# Changing a minibinder against a Rhodobacterales holin

The target is a holin from Rhodobacterales, or possibly one domain of it: MFDKPITYYIALGTGALIVVDRHKGKPFRSRALIAAISAGIGHSTAPDIAAYLGRSETLAVMIMTALGYLIMDGLWALFSDREWLKEFIRAKIGGGK

The starting binder has 84 residues: PSKEEKLKIIINILKNLKSGSKTALKFLKKAEKKEAEKEDELDEDDEYFKELIPEQIKKHKAPIIILEDLIEIYEEKLEEVKSN

Co-folded model of the target and the binder:
Amino acid sequence: MFDKPITYYIALGTGALIVVDRHKGKPFRSRALIAAISAGIGHSTAPDIAAYLGRSETLAVMIMTALGYLIMDGLWALFSDREWLKEFIRAKIGGGK
Amino acid sequence: PSKEEKLKIIINILKNLKSGSKTALKFLKKAEKKEAEKEDELDEDDEYFKELIPEQIKKHKAPIIILEDLIEIYEEKLEEVKSN
């Protein structure tokens, strides 16, 4: 059974529809796959995002579902600069040697 | 929140992104298997979908590696903060 309020699942669905709309011009099966991937990311990250932002899980799941695929695509693009990224993060958090 | 608490939240976010990427790979591999079992004639949408799956598998493997790197860096910093 569902363990979240219905408004949470409405928000997740809204985020998924945003993903579908942003991928117009692709076949529906392809848009659905991308949206499903993004929804999985949104659902798995929502509690921690809500805690970090001081906002509801309902808002967090909508935001993260809408952005989830884009975030993963960006991480893929950053893979070619993997060593630079590691050095940048170390310097940013002040733990560099 | 304290610096220690902020670091713990960031690490949890990164771990959940990694977990989400692994779940996406499971879903993509199931979709790949289902498409490989098709023996019907393929239309334009079927061909696009078959090409999309390998691309998406590749796009979710590399982020796992980056996320593992970032988790290591942030856990290292967390231990430093806890020791001070």
């Amino acid at each position: 059974m569902f363990d979240k309020p219905i408004t949470y699942y409405i928000a997740l669905g809204t985020g998924a529809l945003i993903v579908v709309d942003r991928h117009k011009g692709k076949p529906f099966r392809s848009r659905a796959l991308i949206a499903a991937i993004s929804a999985g990311i949104g659902h798995s990250t929502a509690p921690d995002i809500a805690a970090y932002l001081g906002r509801s899980e309902t808002l967090a799941v909508m935001i993260m579902t809408a952005l989830g695929y884009l975030i993963m695509d960006g991480l893929w693009a950053l893979f070619s600069d993997r060593e630079w990224l590691k050095e940048f993060i170390r310097a940013k958090i002040g733990g560099g040697k | 929140p304290s610096k220690e608490e902020k670091l713990k939240i960031i690490i949890n976010i990164l771990k959940n992104l990694k977990s989400g990427s692994k779940t996406a790979l499971k879903f993509l591999k199931k979709a790949e298997k289902k498409e490989a079992e098709k023996e019907d004639e393929l239309d334009e949408d079927d061909e696009y979908f078959k090409e999309l799956i390998p691309e998406q598998i590749k796009k979710h493997k590399a982020p796992i590696i980056i996320l593992e790197d970032l988790i290591e860096i942030y856990e290292e910093k967390l231990e430093e903060v806890k020791s001070n």

The target site is mostly helical, running from Lys26 and Pro27 in a loop to Ile93. It mixes nonpolar residues, such as Leu33, Ile37 and Leu75, with charged ones, such as Arg29, Asp48 and Asp73. The binder meets it with two helices. All structures and binding outcomes here are computed, and none is measured.

Each step changes the incumbent, the best binder so far. Changes carry forward only when the variant replaces it.

## Leu17Glu, Tyr48Val, Leu52Glu and Ala62Glu

Would these changes leave the binder holding the target any differently from the incumbent? Yes, more weakly, by prediction.

In the incumbent, Leu17 on the first helix rests on the target's Thr45. On the second, Tyr48 covers the target's Lys26, Pro27 and Ser30, Leu52 meets its Ser30, and Ala62 its Trp76 and Phe79. The variant has no reliable modelled placement. Three new carboxylates at packing positions may be costly, since burying a charge strips away its water.

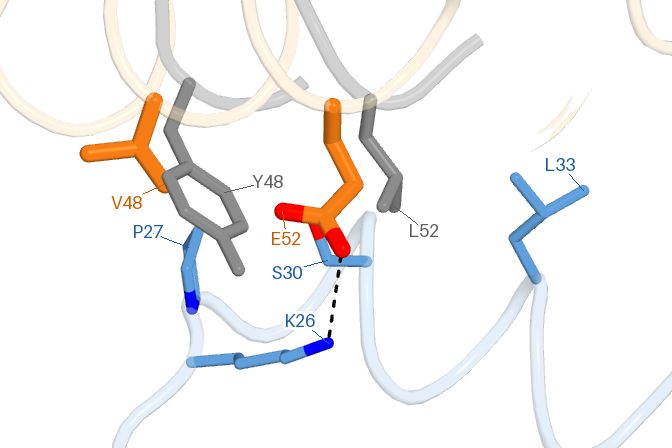
Leu52Glu and Tyr48Val near the target's Lys26, Pro27, Ser30 and Leu33, with old side chains gray, new ones orange and target residues blue. Here and below, any dashes link polar atoms that lie close in one sampled model; a bond that most other predictions lack is treated as absent in the text.

## Ile13Arg and Ala24Asp

Is this variant better, worse or the same for binding? It is predicted to be worse.

Both positions lie on the first helix, where Ile13 packs against the target's Asp48 and Ile49, and Ala24 against its Ile37. Arginine might pair with that aspartate, but no dependable complex emerges to show it. Charges probably suit these partly nonpolar surroundings poorly.

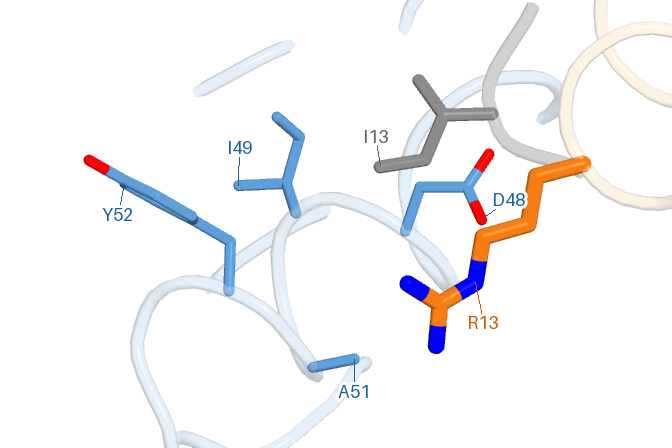
Ile13Arg beside the target's Asp48, Ile49 and Tyr52.

## Gly20Met, Leu67Phe, Asp69Glu and Glu76Tyr

Does this variant bind less well than the incumbent? Yes, it is expected to.

The binder's Gly20 has no lasting contact, Leu67 touches the target's Leu75, and Asp69 and Glu76 form salt bridges with its Arg82 and Arg90. Tyrosine cannot keep a salt bridge, and the added bulk may crowd the interface, but the variant's position is too uncertain to tell.

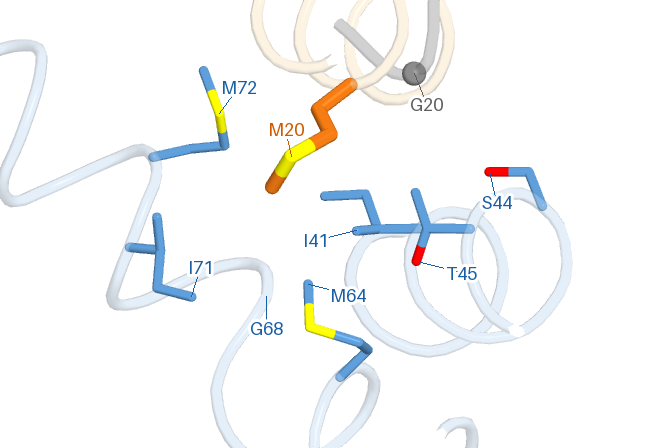
Gly20Met among the target's Ile41, Ser44, Thr45 and Met72.

## Gly20Ser

What is the net effect of Gly20Ser on binding? A predicted gain.

Where glycine on the first helix made no steady contact, serine packs against the target's Ile41 and hydrogen-bonds to its Ser44. A small hydroxyl side chain seems to suit this half-polar spot, even though the binder's Ala24 loses touch with the target's Ile37. This variant becomes the incumbent.

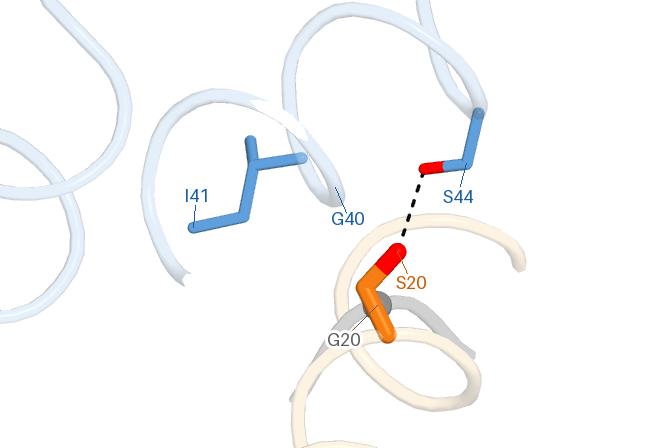
Gly20Ser with the target's Gly40, Ile41 and Ser44.

## Ile10Leu, Lys38His, Asp69Gly and Tyr74Asn

Would these changes alter how the binder holds the target? Yes, the modelled binding is far weaker.

The incumbent's Ile10 grazes the target's Tyr52, and its loop residue Lys38 sits near the like-charged Arg29 of the target. Glycine removes the charge that paired with the target's Arg82, while asparagine replaces a ring lying on its Ile89 and Ile93. Those losses may outweigh any eased repulsion, though the variant cannot be placed reliably.

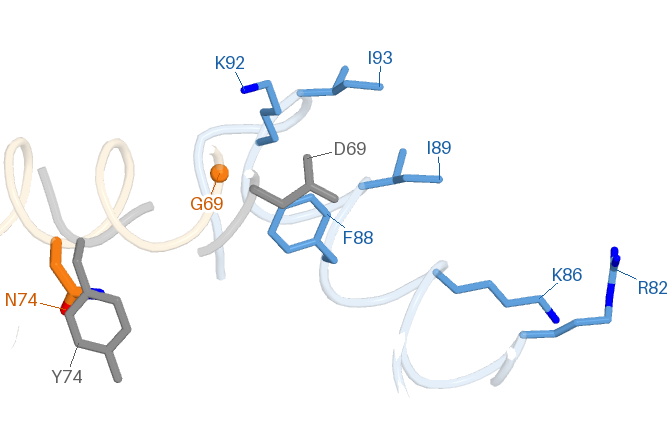
Asp69Gly and Tyr74Asn near the target's Arg82, Lys86, Ile89 and Ile93.

## Phe27Trp, Asp45Leu, Ala62Met and Glu76Gln

Is this variant better, worse or the same as the incumbent? Far worse, by prediction.

The binder's Phe27 has no steady partner at this stage. Asp45 touches the target's Pro27, Ala62 its Trp76 and Phe79, and Glu76 pairs with its Arg90. Methionine may be too long beside those rings, and glutamine gives up the charge. Without a trustworthy complex, the cause stays open.

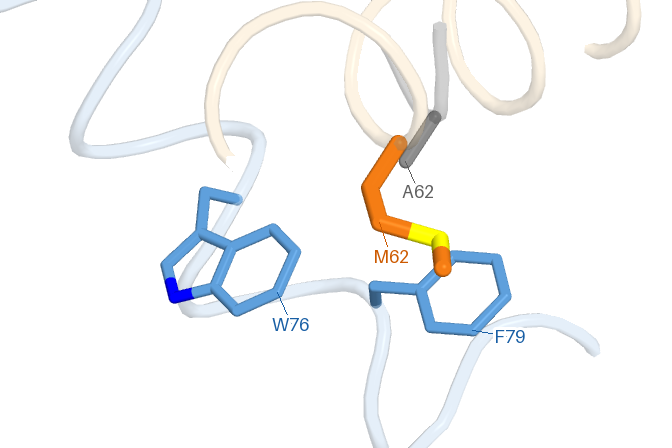
Ala62Met facing the target's Trp76 and Phe79.

## Leu52Thr, Leu67Met, Tyr74Leu and Lys77Gly

Is this variant the poorer binder? Yes, according to the prediction.

All four changes fall on the second helix. Leu52 meets the target's Ser30, Leu67 its Leu75, and Tyr74 its Ile89 and Ile93, while Lys77 hydrogen-bonds to the backbone of that Ile93. The variant's placement is uncertain. Smaller side chains may cover less surface, and glycine can also loosen a helix.

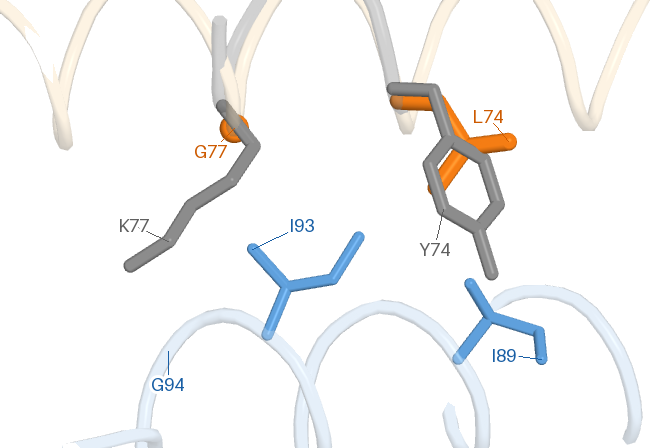
Tyr74Leu and Lys77Gly beside the target's Ile89, Ile93 and Gly94.

## Lys6Arg, Ser21His, Leu52Ser and Tyr74Ile

What do these changes together do to binding? They bring a predicted loss.

On the first helix, Lys6 has no regular partner and Ser21 only brushes the target's Met72. The other two changes shrink side chains that packed on the target's Ser30 and on its Ile89 and Ile93. Reduced packing is plausible, but no firm model of the complex confirms it.

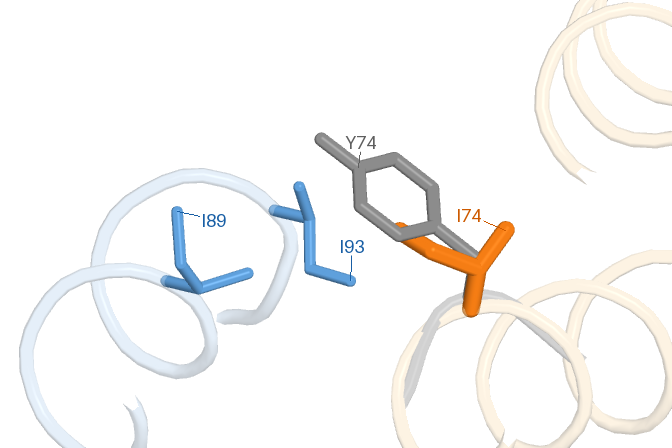
Tyr74Ile near the target's Ile89 and Ile93.

## Asn12Phe

Would Asn12Phe make any difference to binding? Yes, it is predicted to weaken it.

Asn12, on the first helix, only just reaches the target's Asp48. A phenyl ring offers a carboxylate no conventional hydrogen bond, so it may be a poor neighbor. The variant has no reliable placement, and such a light contact does not by itself explain the loss.

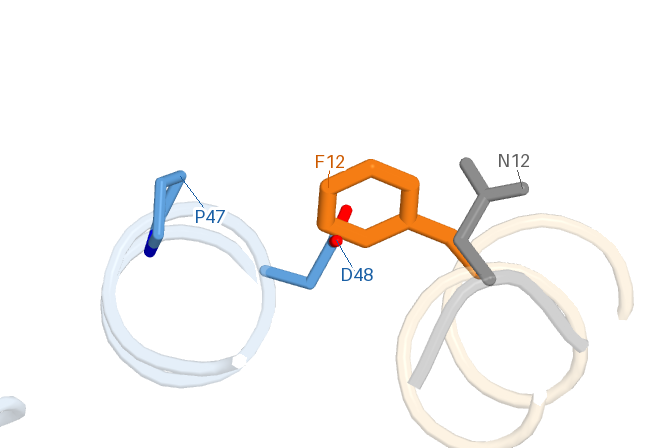
Asn12Phe, laid onto the incumbent's pose, near the target's Pro47 and Asp48.

## Glu35Arg, Lys59Arg, Tyr74Arg and Glu80Gln

Does this variant come out better, worse or the same? Its computed binding is far worse.

The incumbent's Glu35 pairs with the target's Arg29, and Lys59 with its Asp73. Tyr74 lies on the target's Ile89 and Ile93, and Glu80 skims its Lys97. No convincing complex forms. Reversing the charge at 35 could turn attraction into repulsion, and arginine at 74 may suit the isoleucines poorly.

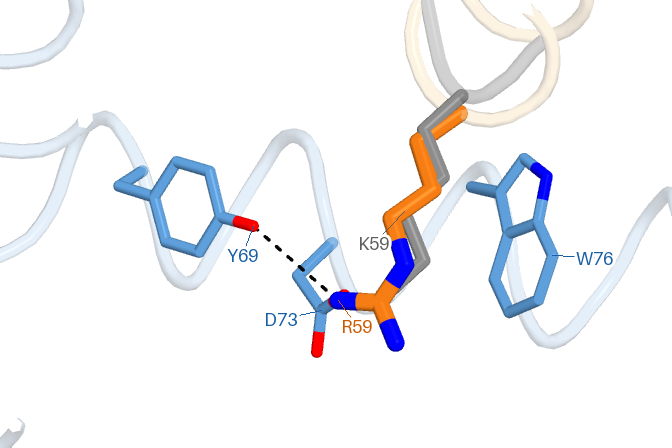
Lys59Arg with the target's Tyr69, Asp73 and Trp76.

## Leu52Phe

Is the Leu52Phe variant worse at binding than the incumbent? No, it is predicted to be far better.

Leucine on the second helix reached only the target's Ser30. Phenylalanine keeps that contact and adds the target's Leu33 and Ile34, so its broad ring probably covers a nonpolar patch that leucine left open. Elsewhere, the binder's Lys6 and Ala24 pick up the target's Tyr52 and Ile37, while Tyr48 loses some packing. This variant takes over as incumbent.

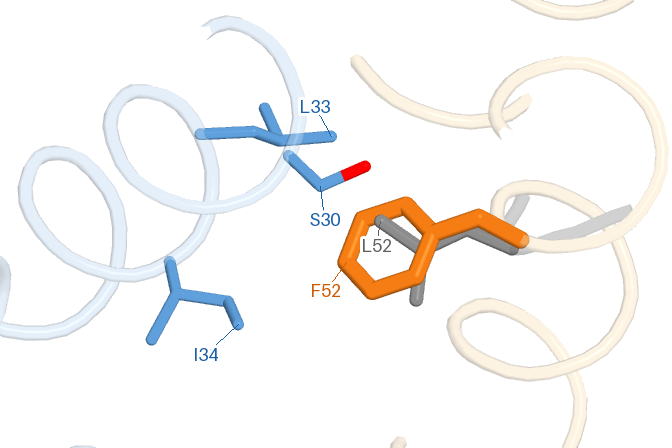
Leu52Phe against the target's Ser30, Leu33 and Ile34.

## Phe49Tyr

What is the net effect of Phe49Tyr? Essentially none is predicted.

Phe49, on the second helix, packs on the target's Arg29, Ser30 and Leu33. Tyrosine keeps only Arg29, but the neighboring binder residue Tyr48 regains the target's Ser30, which may compensate. Either ring appears acceptable, and the incumbent keeps phenylalanine.

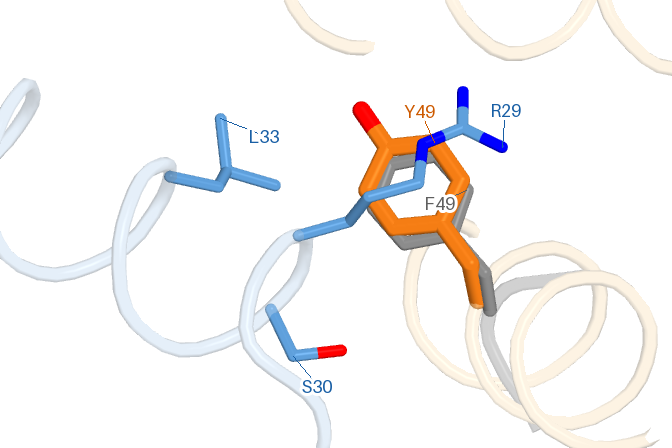
Phe49Tyr beside the target's Arg29, Ser30 and Leu33.

## Pro1Met and Phe27Leu

Would this pair leave the binder holding the target any differently? Yes, more strongly, by prediction.

At the binder's free N-terminus, methionine brushes the target's Ala51 and Tyr52, where proline had no steady contact. Neither residue at binder position 27 has a regular partner. The binder's Tyr48 recovers the target's Lys26, and His60 loses its Ile37. These small shifts do not clearly explain the gain. Both changes enter the incumbent.

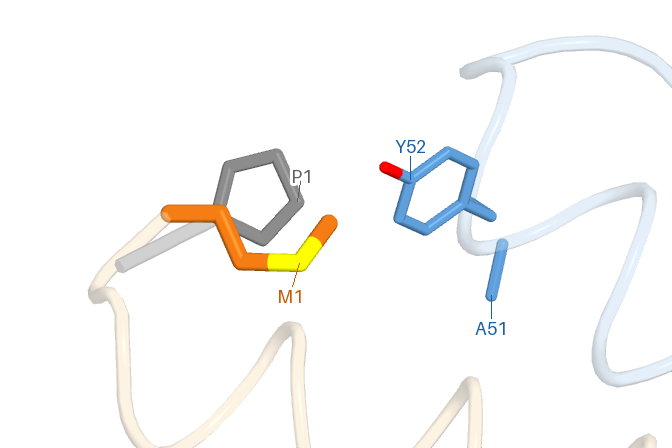
Pro1Met near the target's Ala51 and Tyr52.

## Phe49Asn

Is Phe49Asn better, worse or the same for binding? It is predicted to be far worse.

Asparagine trades packing on the target's Arg29 and Leu33 for a hydrogen bond to its Ser30. Tyrosine also lost Leu33 with no clear penalty, so the likelier problem is losing the broad ring and its packing on Arg29. One hydrogen bond appears to be poor compensation.

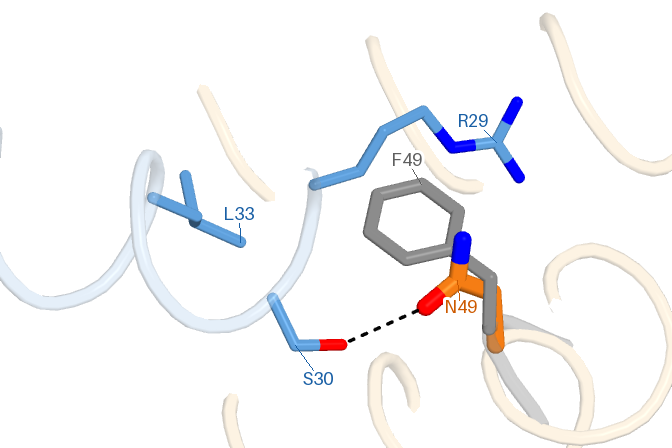
Phe49Asn with the target's Arg29, Ser30 and Leu33.

## Lys58Ile, Ala62Gly, Pro63Tyr and Tyr74Phe

Does this variant bind less well than the incumbent? No, it is expected to bind better.

Pro63, within the second helix, packed on the target's Met72, Leu75 and Trp76. Tyrosine instead lies against its Tyr69, Met72 and Asp73 and hydrogen-bonds to that aspartate. The binder's His60 also gains a hydrogen bond to the target's Tyr69.

The other changed positions lose contact: Ile58 has no steady partner, Gly62 only grazes the target's Trp76, and Phe74 keeps its Ile89 but not Ile93. Combining a ring with a hydroxyl at 63 is an appealing explanation, as is removing a helix-straining proline, but no change is isolated. All four join the incumbent.

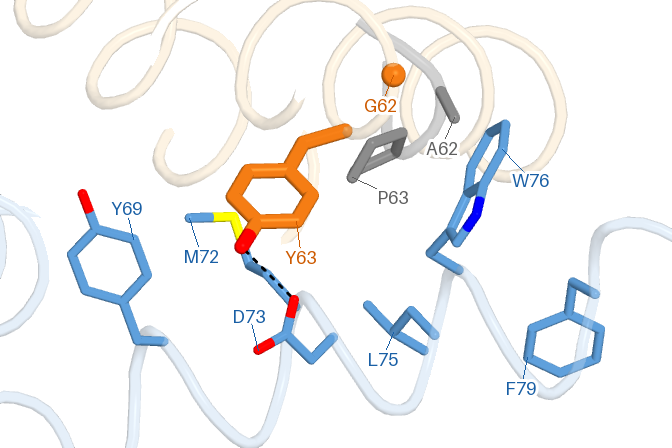
Pro63Tyr and Ala62Gly near the target's Tyr69, Met72, Asp73 and Trp76.

## Gln56Glu

What happens to binding when Gln56 becomes glutamate? A net loss is predicted.

Both side chains hydrogen-bond from the second helix to the target's Tyr69, so the direct contact does not explain it. Elsewhere packing is reshuffled, and the binder's Tyr63 stops packing on the target's Asp73. A new negative charge may be unwelcome in that acidic residue's vicinity.

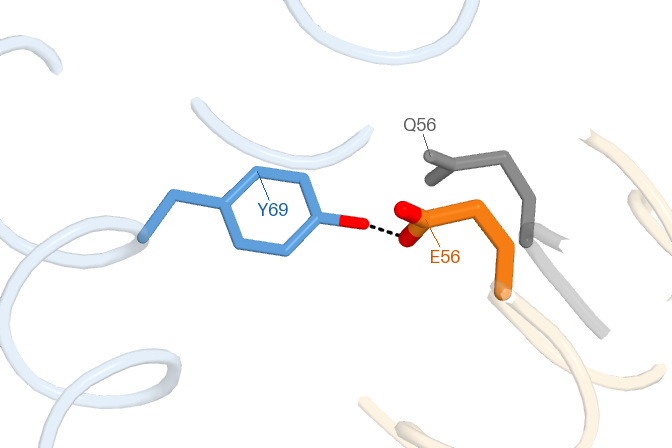
Gln56Glu beside the target's Tyr69.

## Lys3Glu, Phe52Ile, Tyr63Val and Phe74Leu

Would these changes shift binding relative to the incumbent? Yes, it is predicted to be far weaker.

Glu3 loses lysine's hydrogen bond to the backbone of the target's Ile93. Ile52 gives up the target's Ser30, Leu33 and Ile34. Val63 packs where proline did, without tyrosine's bond to the target's Asp73, and Leu74 swaps the target's Ile89 for Ile93. Shorter aliphatic side chains apparently cannot match the rings' reach, though the blame cannot be divided.

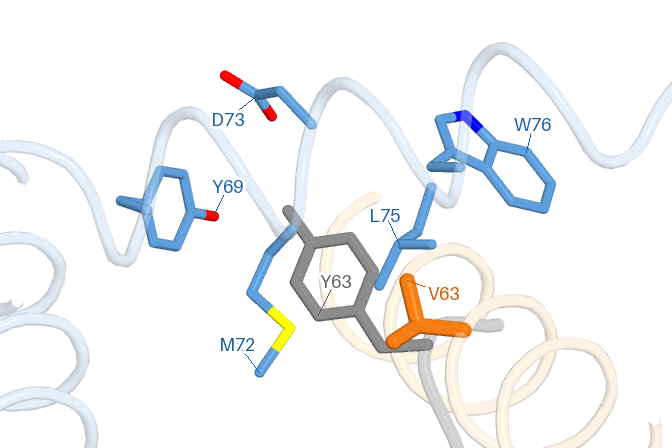
Tyr63Val among the target's Tyr69, Met72, Asp73, Leu75 and Trp76.

## Asp46Thr, Tyr48Asp, Asp69Tyr and Phe74Arg

Is this variant better, worse or the same? Worse, in the prediction.

Along the second helix, Thr46 reduces a salt bridge with the target's Arg29 to a hydrogen bond, and Asp48 keeps only the target's Pro27. The binder's Tyr69 exchanges a salt bridge with the target's Arg82 for packing on its Trp84 and Phe88, while Arg74 lets go of its Ile89. The new aromatic contacts seem insufficient to repay these losses.

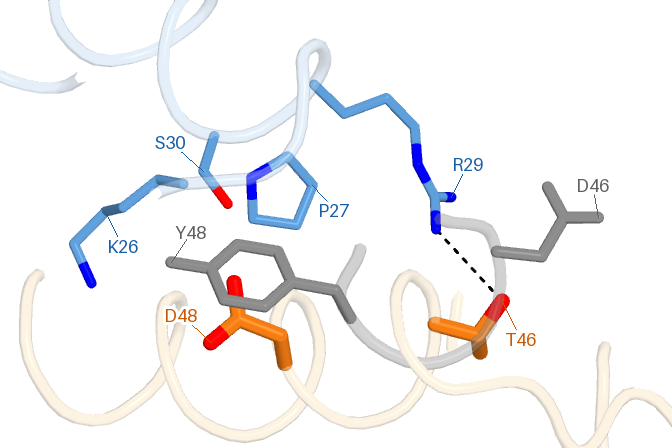
Tyr48Asp and Asp46Thr near the target's Lys26, Pro27, Arg29 and Ser30.

## Leu17Asp, Tyr48Ala, Phe52Tyr and Ile53Arg

Is this variant worse at binding than the incumbent? Yes, far worse, by prediction.

Aspartate replaces a leucine packed on the target's Thr45 and Met72, and alanine removes the ring covering its Lys26, Pro27 and Ser30. Tyrosine adds a hydroxyl by the target's Leu33 and Ile34, while the binder's Ile53 had no steady contact. Polar groups in nonpolar surroundings may be responsible, but the variant cannot be positioned with confidence.

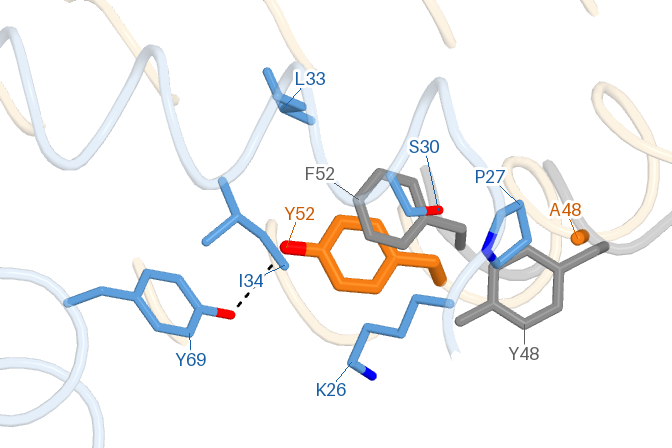
Phe52Tyr and Tyr48Ala near the target's Lys26, Pro27, Ser30, Leu33 and Ile34.

## The resulting design

The best design overall carries Pro1Met, Gly20Ser, Phe27Leu, Leu52Phe, Lys58Ile, Ala62Gly, Pro63Tyr and Tyr74Phe. Its interface is confidently modelled, and it is predicted to bind far better than the starting binder.

Its sequence is: MSKEEKLKIIINILKNLKSSSKTALKLLKKAEKKEAEKEDELDEDDEYFKEFIPEQIIKHKGYIIILEDLIEIFEEKLEEVKSN

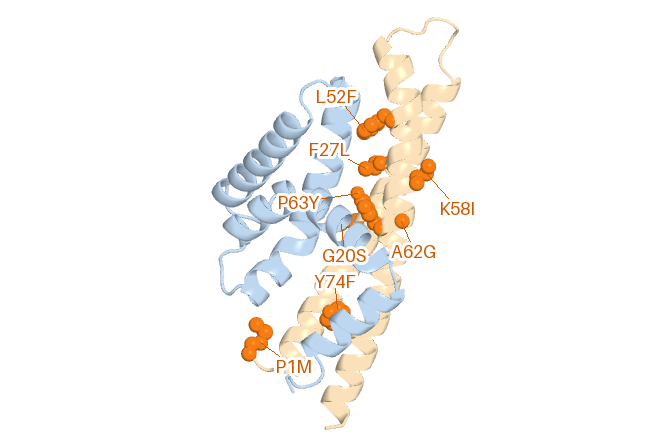
The final complex, with the target pale blue, the binder pale orange and side chains that differ from the start as orange spheres.

## What this target wants from a binder

The predictions most clearly favor phenylalanine at binder position 52, over the target's Ser30, Leu33 and Ile34, and an aromatic ring at 49, against its Arg29. They also favor serine at 20, between the target's Ile41 and Ser44. Each of these preferences rests on single changes.

Grouped changes give weaker support to tyrosine at binder position 63, bonded to the target's Asp73, and to rings at 48 and 74. They also suggest keeping nonpolar side chains at 13, 17 and 24, and the acids at 35, 46 and 69 that meet the target's Arg29 and Arg82.

The predictions disfavor asparagine at binder position 49, phenylalanine at 12 and glutamate at 56. More tentatively, they advise against placing charges at nonpolar packing positions or shrinking the rings that cover the target's surface.